The target was an HTH iclR-type domain-containing protein from Halobacteria.

Target sequence: MTRSATTTPDVSLPTDLDSARAKLVFLYLAAADGATADDLRDDLAVTKGTVLSITGTLRERGYLERRDGRYELA

Starting antibody Fv, with heavy (HC) and light (LC) chains each numbered sequentially: VH: QVQLVQSGAEMKKPGASVKVSCKASGYTFTQFYMHWVRQAPGQGLEWMGWINTKSGDTNYAQKFQDWVTMTRDTSINTAYMELRLRSDDTAVYYCARSSIYVRNSGIKDWGQGTLVTVSS VL: DIQMTQSPSFLSASVGDRVTITCRASQGISNYLAWYQQKPGKAPKLLIYAASRLKRGVPSRFGGSGSGTEFTLTISSLQPEDFATYYCQQDYNGIYTFGPGTKVEIK

This is the structural model for those sequences.
């Protein structure tokens, strides 16, 4: 039996993520293997300004890298 | 750009120690494990251990437990591997980072390698 | 320690061929399996993590499958730049173990 759920990333949330939205962005990026700001806005149903604020903070703390307009977990 | 830049080649005698450095740039040094992996000429990859660069905790392969010491200096984003050398320790020694937060994400970025030659 | 084996140790294939490399673990390791490519004189390069997830930027002709104890790396149409040695690696128990490698030569 093939268990497609076994291909899921094994993620631990950093303890310094204060907001539910920051945690959600982190988990989203782990599962989706990266995303654009537009992907995050659309799939998480938040404003683009909120996306940019959260990704900026996560990047500043070293949790994200940006490559070709996409965010990936570092 | 993520870069791991290692110190230069070393020539040593058995019984000496070598300390190889790995300077990190382009990412937050303390958010990753730093691994050391060696490869003898013509041979496969051999994992030596990792250091948690935030806490300083180490986890060594059993073969190296009494021979290797891994350290880091967070003020200069540099990891070190010190090995007490035996005649069969000639190899290229790599540093490489892996995510602390995504456990099954593999070893993403590697240094260029440092050749350590041990000759009597 | 968890032991890793690979087969074959060596293969020779033509451009366009489908290449399959197998990796086996001495005990179950779930999906804690990565594949690396290494060319002579260069550091290894991560291709696949979590058994089947392709690292961004790796060509889609590479694929991984398996779980538990048996894993496969497939190159669907071998290219000249795929000359390399391929290693699997497990990290299920916090100890990292590489397989012995599979050397791929182009005929």

Nothing was measured in the laboratory; all structures and outcomes were computed predictions.

## Trial 1

HC Tyr27Phe and HC Tyr101Val were introduced into the starting template. Tyr27 had grazed target Glu65, while Tyr101, in CDR-H3, had paired backbones with target Ser12 and packed against Pro14, Phe26 and Tyr63. The variant was predicted to bind less strongly than the template and was dropped. No reliable pose emerged, but valine may have been too small for that hydrophobic patch.

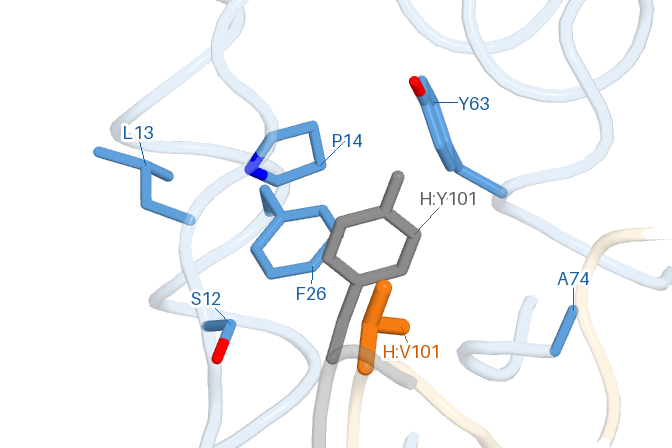
HC Tyr101Val, with the old side chain gray, the new one orange, and target residues including Pro14, Phe26 and Tyr63 blue. Each close-up shows one of several predicted models, with close polar atoms joined by dashes; the description keeps to bonds found in a majority of the models.

## Trial 2

HC Gln31Leu was paired with LC Ala50Thr. Gln31 had hydrogen-bonded to the target's Arg61 backbone and rested on Tyr63; Ala50 had grazed target Thr7. Prediction placed the variant above the template, and both mutations were kept. Leu31 lay against target Gly62 and Tyr63, and Thr50 against target Thr7. Closer packing at either site may have outweighed the loss of the hydrogen bond and of a salt bridge from HC Arg97 to target Glu65.

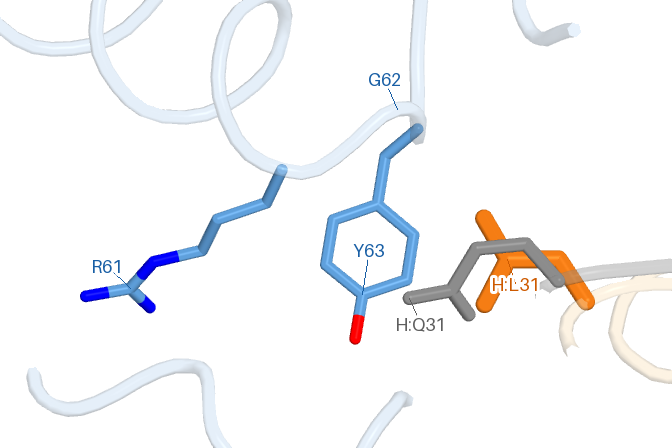
HC Gln31Leu beside target Arg61, Gly62 and Tyr63.

## Trial 3

HC Asn104Asp and LC Asn31Asp replaced residues hydrogen-bonded to the target backbone, Asn104 at Thr8 and Asp10, and Asn31 at Thr6 and Thr8. Modelled association was disfavored relative to the template, which was retained. Only the bond to Asp10 survived. Aspartate lacks the amide's hydrogen-bond donor, and its charge probably sat poorly beside target Asp10.

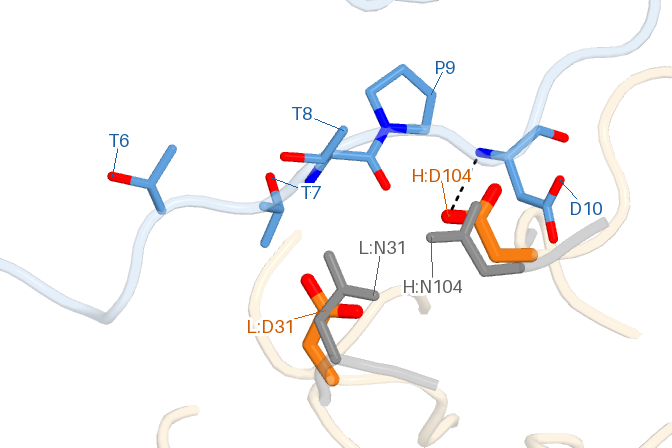
HC Asn104Asp and LC Asn31Asp along target Thr6 to Asp10.

## Trial 4

LC Tyr32Arg was combined with LC Leu54Ser. Tyr32 had packed against and hydrogen-bonded to target Asp10; Leu54 had brushed target Asp33. The variant was predicted to be a roughly equivalent binder, and the template stood. Arg32 formed a salt bridge with target Asp10, perhaps offset by repulsion from target Arg3 and lost LC contacts with Thr7 and Asp33.

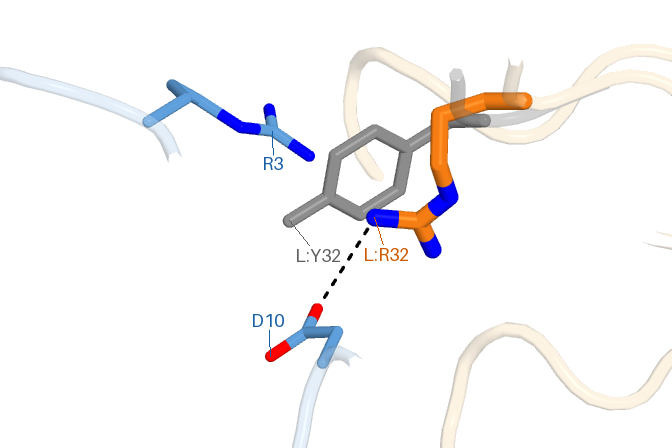
LC Tyr32Arg with target Arg3 and Asp10.

## Trial 5

HC Phe32Leu and LC Tyr49Asn removed two aromatic rings. Phe32 had rested on target Ala74, and Tyr49 had hydrogen-bonded to target Asp33. Next to the template, the variant was predicted to bind worse and was discarded. Neither replacement held a steady contact, suggesting that both were too short.

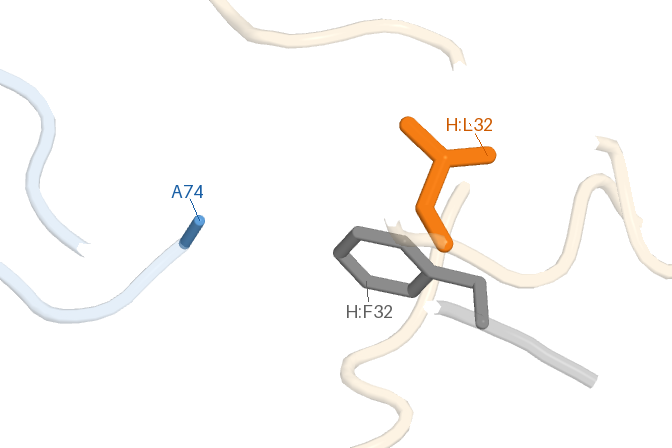
HC Phe32Leu near target Ala74.

## Trial 6

HC Lys108Glu accompanied LC Thr50Gln. Lys108 had lightly touched target Leu73 and Ala74, and Thr50 had packed against target Thr7. The computed result was a large loss in affinity, leaving the template unchanged. The complex could not be modelled confidently; glutamate may have been repelled by the target's C-terminus, or glutamine may have crowded Thr7.

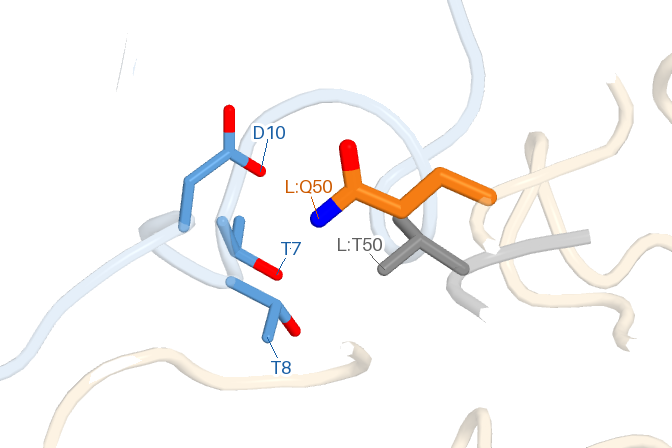
LC Thr50Gln with target Thr7, Thr8 and Asp10.

## Trial 7

HC Arg103Lys was paired with LC Asp91Asn. Arg103 had engaged target Asp10 through backbone pairing, packing and a salt bridge; Asp91 had no stable target contact. The variant was predicted to bind more strongly and became the template. Lys103 kept all but the salt bridge, Asn91 remained unengaged, and LC Arg53 gained a salt bridge with target Asp33. These contacts did not clearly explain the gain, although removing a negative charge may have suited the target's acidic residues.

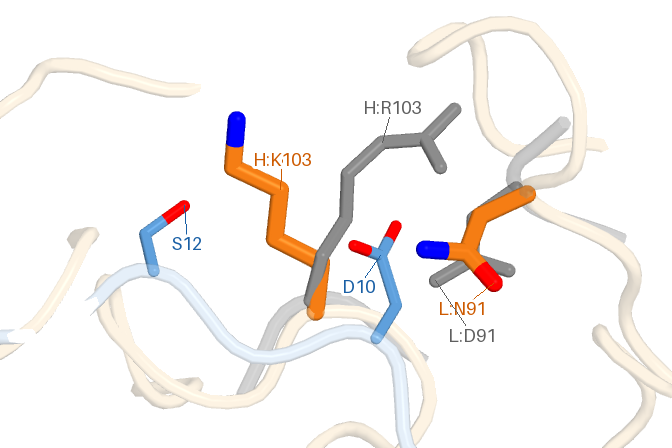
HC Arg103Lys and LC Asp91Asn with target Asp10 and Ser12.

## Trial 8

HC Asn104Val and LC Asn31Gln altered the two asparagines bonded to the target backbone at Thr6, Thr8 and Asp10. Prediction placed the variant far below the template, and it was dropped. Val104 merely packed against target Asp10, Gln31 made no lasting contact, and LC Thr50 no longer packed against target Thr7. Valine's side chain cannot hydrogen-bond, which may have helped loosen this target loop.

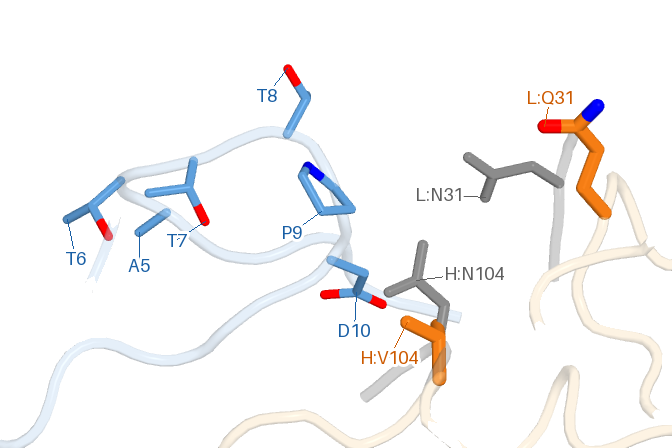
HC Asn104Val and LC Asn31Gln along target Ala5 to Asp10.

## Trial 9

HC Leu31Phe and HC Phe32His changed neighbors in CDR-H1. Leu31 had covered target Gly62 and Tyr63, and Phe32 target Ala74. Predicted association was strongly disfavored relative to the template, which was retained. Phe31 kept leucine's partners, but His32 only skimmed target Ala74, and HC Lys108 lost a hydrogen bond to that residue's backbone. Added bulk at 31 or polarity at 32 may have weakened the hold on the target's C-terminus.

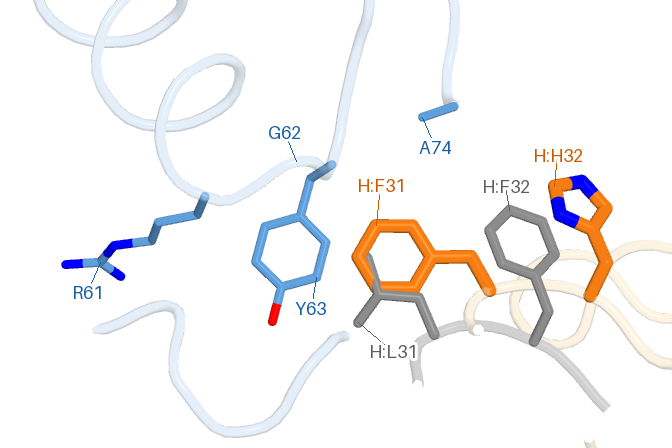
HC Leu31Phe and HC Phe32His with target Arg61, Gly62, Tyr63 and Ala74.

## Trial 10

HC Leu31Asn was combined with LC Tyr49Lys. Leu31 had lain against target Gly62 and Tyr63, and framework residue Tyr49 had hydrogen-bonded to target Asp33. Together they made a better predicted binder, which became the template. Asn31 hydrogen-bonded to the target backbone at Arg61 and Gly62 while still touching Tyr63, and Lys49 formed a salt bridge with target Asp33. Either polar pairing could have supplied the gain.

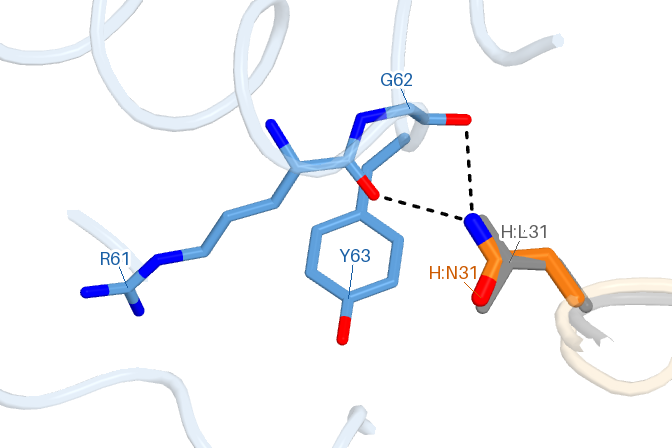
HC Leu31Asn beside target Arg61, Gly62 and Tyr63.

## Trial 11

HC Ile100Leu accompanied LC Asn31Ser. Ile100 had grazed target Ser12, and LC Asn31 had bonded to the target backbone at Thr6 and Thr8. Next to the template, the variant was predicted to bind better, and both mutations were kept. Leu100 still only grazed Ser12, and Ser31 gave up both bonds, while LC Arg56 gained one to the target's Arg67 backbone. The local contacts did not explain the gain, but the LC Asn31 bonds appeared dispensable, hinting that HC Asn104 mattered more in trials 3 and 8.

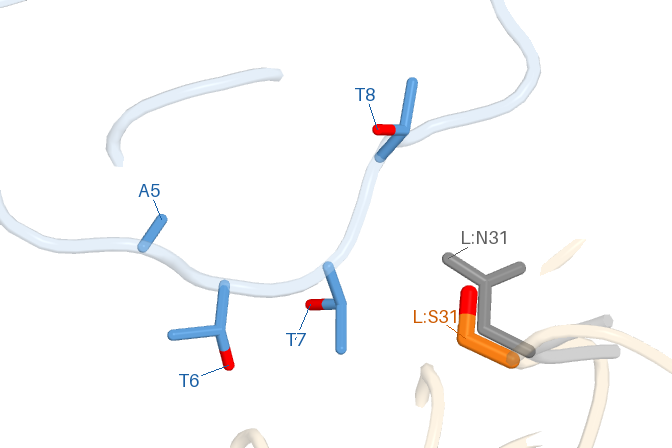
LC Asn31Ser along target Ala5 to Thr8.

## Trial 12

HC Phe32His was paired with the reversion LC Lys49Tyr. Phe32 had rested on target Ala74, and Lys49 had formed a salt bridge with target Asp33. The prediction pointed to a large loss in affinity, so the template stood. His32 still packed against Ala74, and Tyr49 hydrogen-bonded to Asp33. The missing charge pair, the more polar ring, or both were probably responsible.

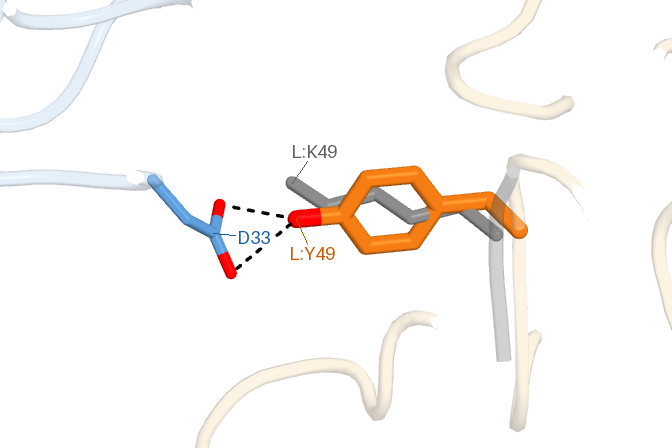
LC Lys49Tyr beside target Asp33.

## Trial 13

HC Lys103Met and HC Lys108Leu removed two CDR-H3 charges. Lys103 had made backbone and packing contacts with target Asp10, and Lys108 had brushed target Leu73 and Ala74. The variant was predicted to bind far less strongly than the template and was discarded. Met103 preserved the contacts, while Leu108 held none steadily. So small a change hardly explained the loss, which may have reflected weaker long-range attraction to target carboxylates.

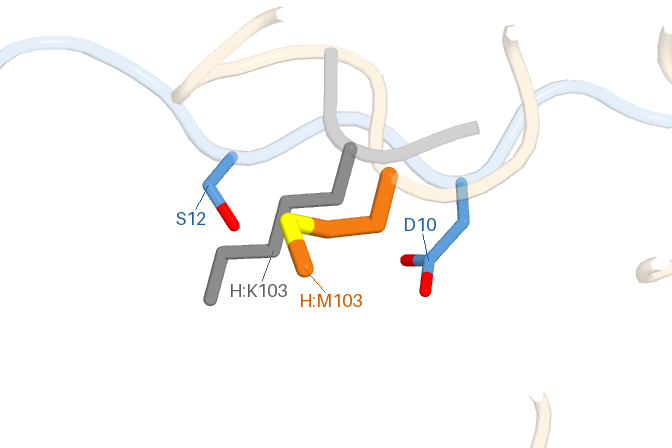
HC Lys103Met with target Asp10 and Ser12.

## Trial 14

HC Phe32Met and HC Tyr101Met exchanged rings for flexible chains. Phe32 had contacted target Ala74, and Tyr101 target Ser12, Pro14, Phe26 and Tyr63. Prediction placed the variant far below the template, which was retained. Both methionines reached target Ala74, and Met101 kept tyrosine's partners except Pro14. Rigid aromatic rings, which stack well on proline, probably fitted this surface better.

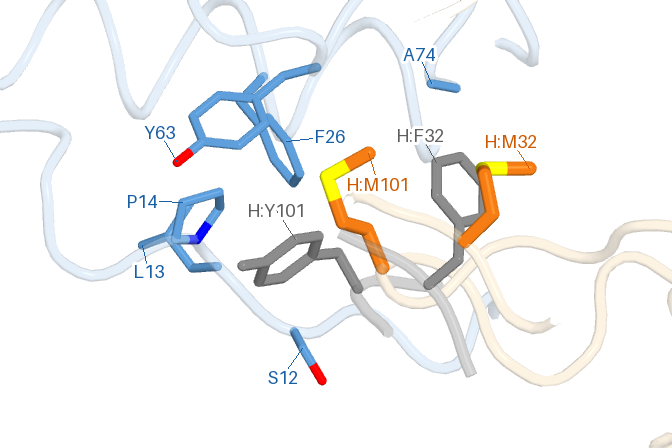
HC Tyr101Met and HC Phe32Met with target Pro14, Phe26, Tyr63 and Ala74.

## Trial 15

LC Lys49Met and LC Arg56Lys altered the salt-bridge partners of target Asp33 and Glu72, respectively. Arg56 had also packed against target Arg67 and bonded to its backbone. Modelled association was disfavored relative to the template, and neither mutation was kept. Met49 disengaged, while Lys56 held target Glu72 but lost Arg67. Methionine's lack of charge or lysine's more limited hydrogen bonding could have accounted for this.

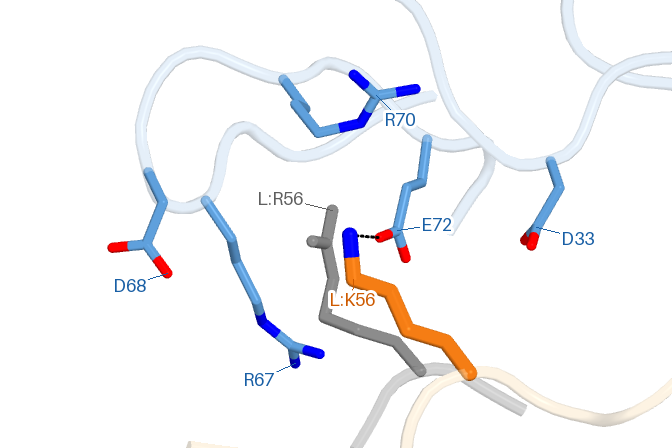
LC Arg56Lys among target Asp33, Arg67, Arg70 and Glu72.

## Final design and target preferences

The best design arose in trial 11 and was predicted to bind far better than the start, with a confidently modelled interface. It carried HC Gln31Asn, Ile100Leu and Arg103Lys, and LC Asn31Ser, Tyr49Lys, Ala50Thr and Asp91Asn.

Final sequence: VH: QVQLVQSGAEMKKPGASVKVSCKASGYTFTNFYMHWVRQAPGQGLEWMGWINTKSGDTNYAQKFQDWVTMTRDTSINTAYMELRLRSDDTAVYYCARSSLYVKNSGIKDWGQGTLVTVSS VL: DIQMTQSPSFLSASVGDRVTITCRASQGISSYLAWYQQKPGKAPKLLIKTASRLKRGVPSRFGGSGSGTEFTLTISSLQPEDFATYYCQQNYNGIYTFGPGTKVEIK

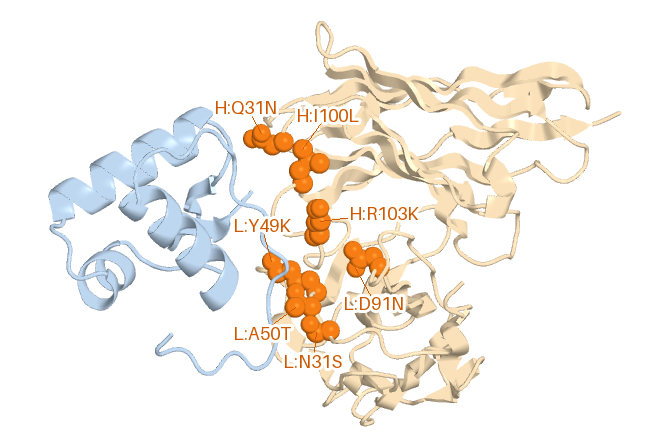
The final complex, with the target pale blue, the binder pale orange and side chains differing from the start as orange spheres.

Because mutations came in pairs, individual preferences remained inferences. The predictions favored aromatic rings at HC Tyr101, against target Pro14, Phe26 and Tyr63, and at HC Phe32, against target Ala74. Exposed target backbone suited asparagine at HC 31 and 104, and target Thr7 suited threonine at LC 50. Positive charge was favored at LC Lys49 and Arg56, facing target Asp33 and Glu72, and at HC 103 and 108. LC Tyr32 and Arg53 added hydrogen bonds, while LC 31 tolerated a small serine. The predictions disfavored aliphatic replacements for either HC ring, histidine at HC 32, loss of the HC 104 amide, and neutralized or reversed positive charges.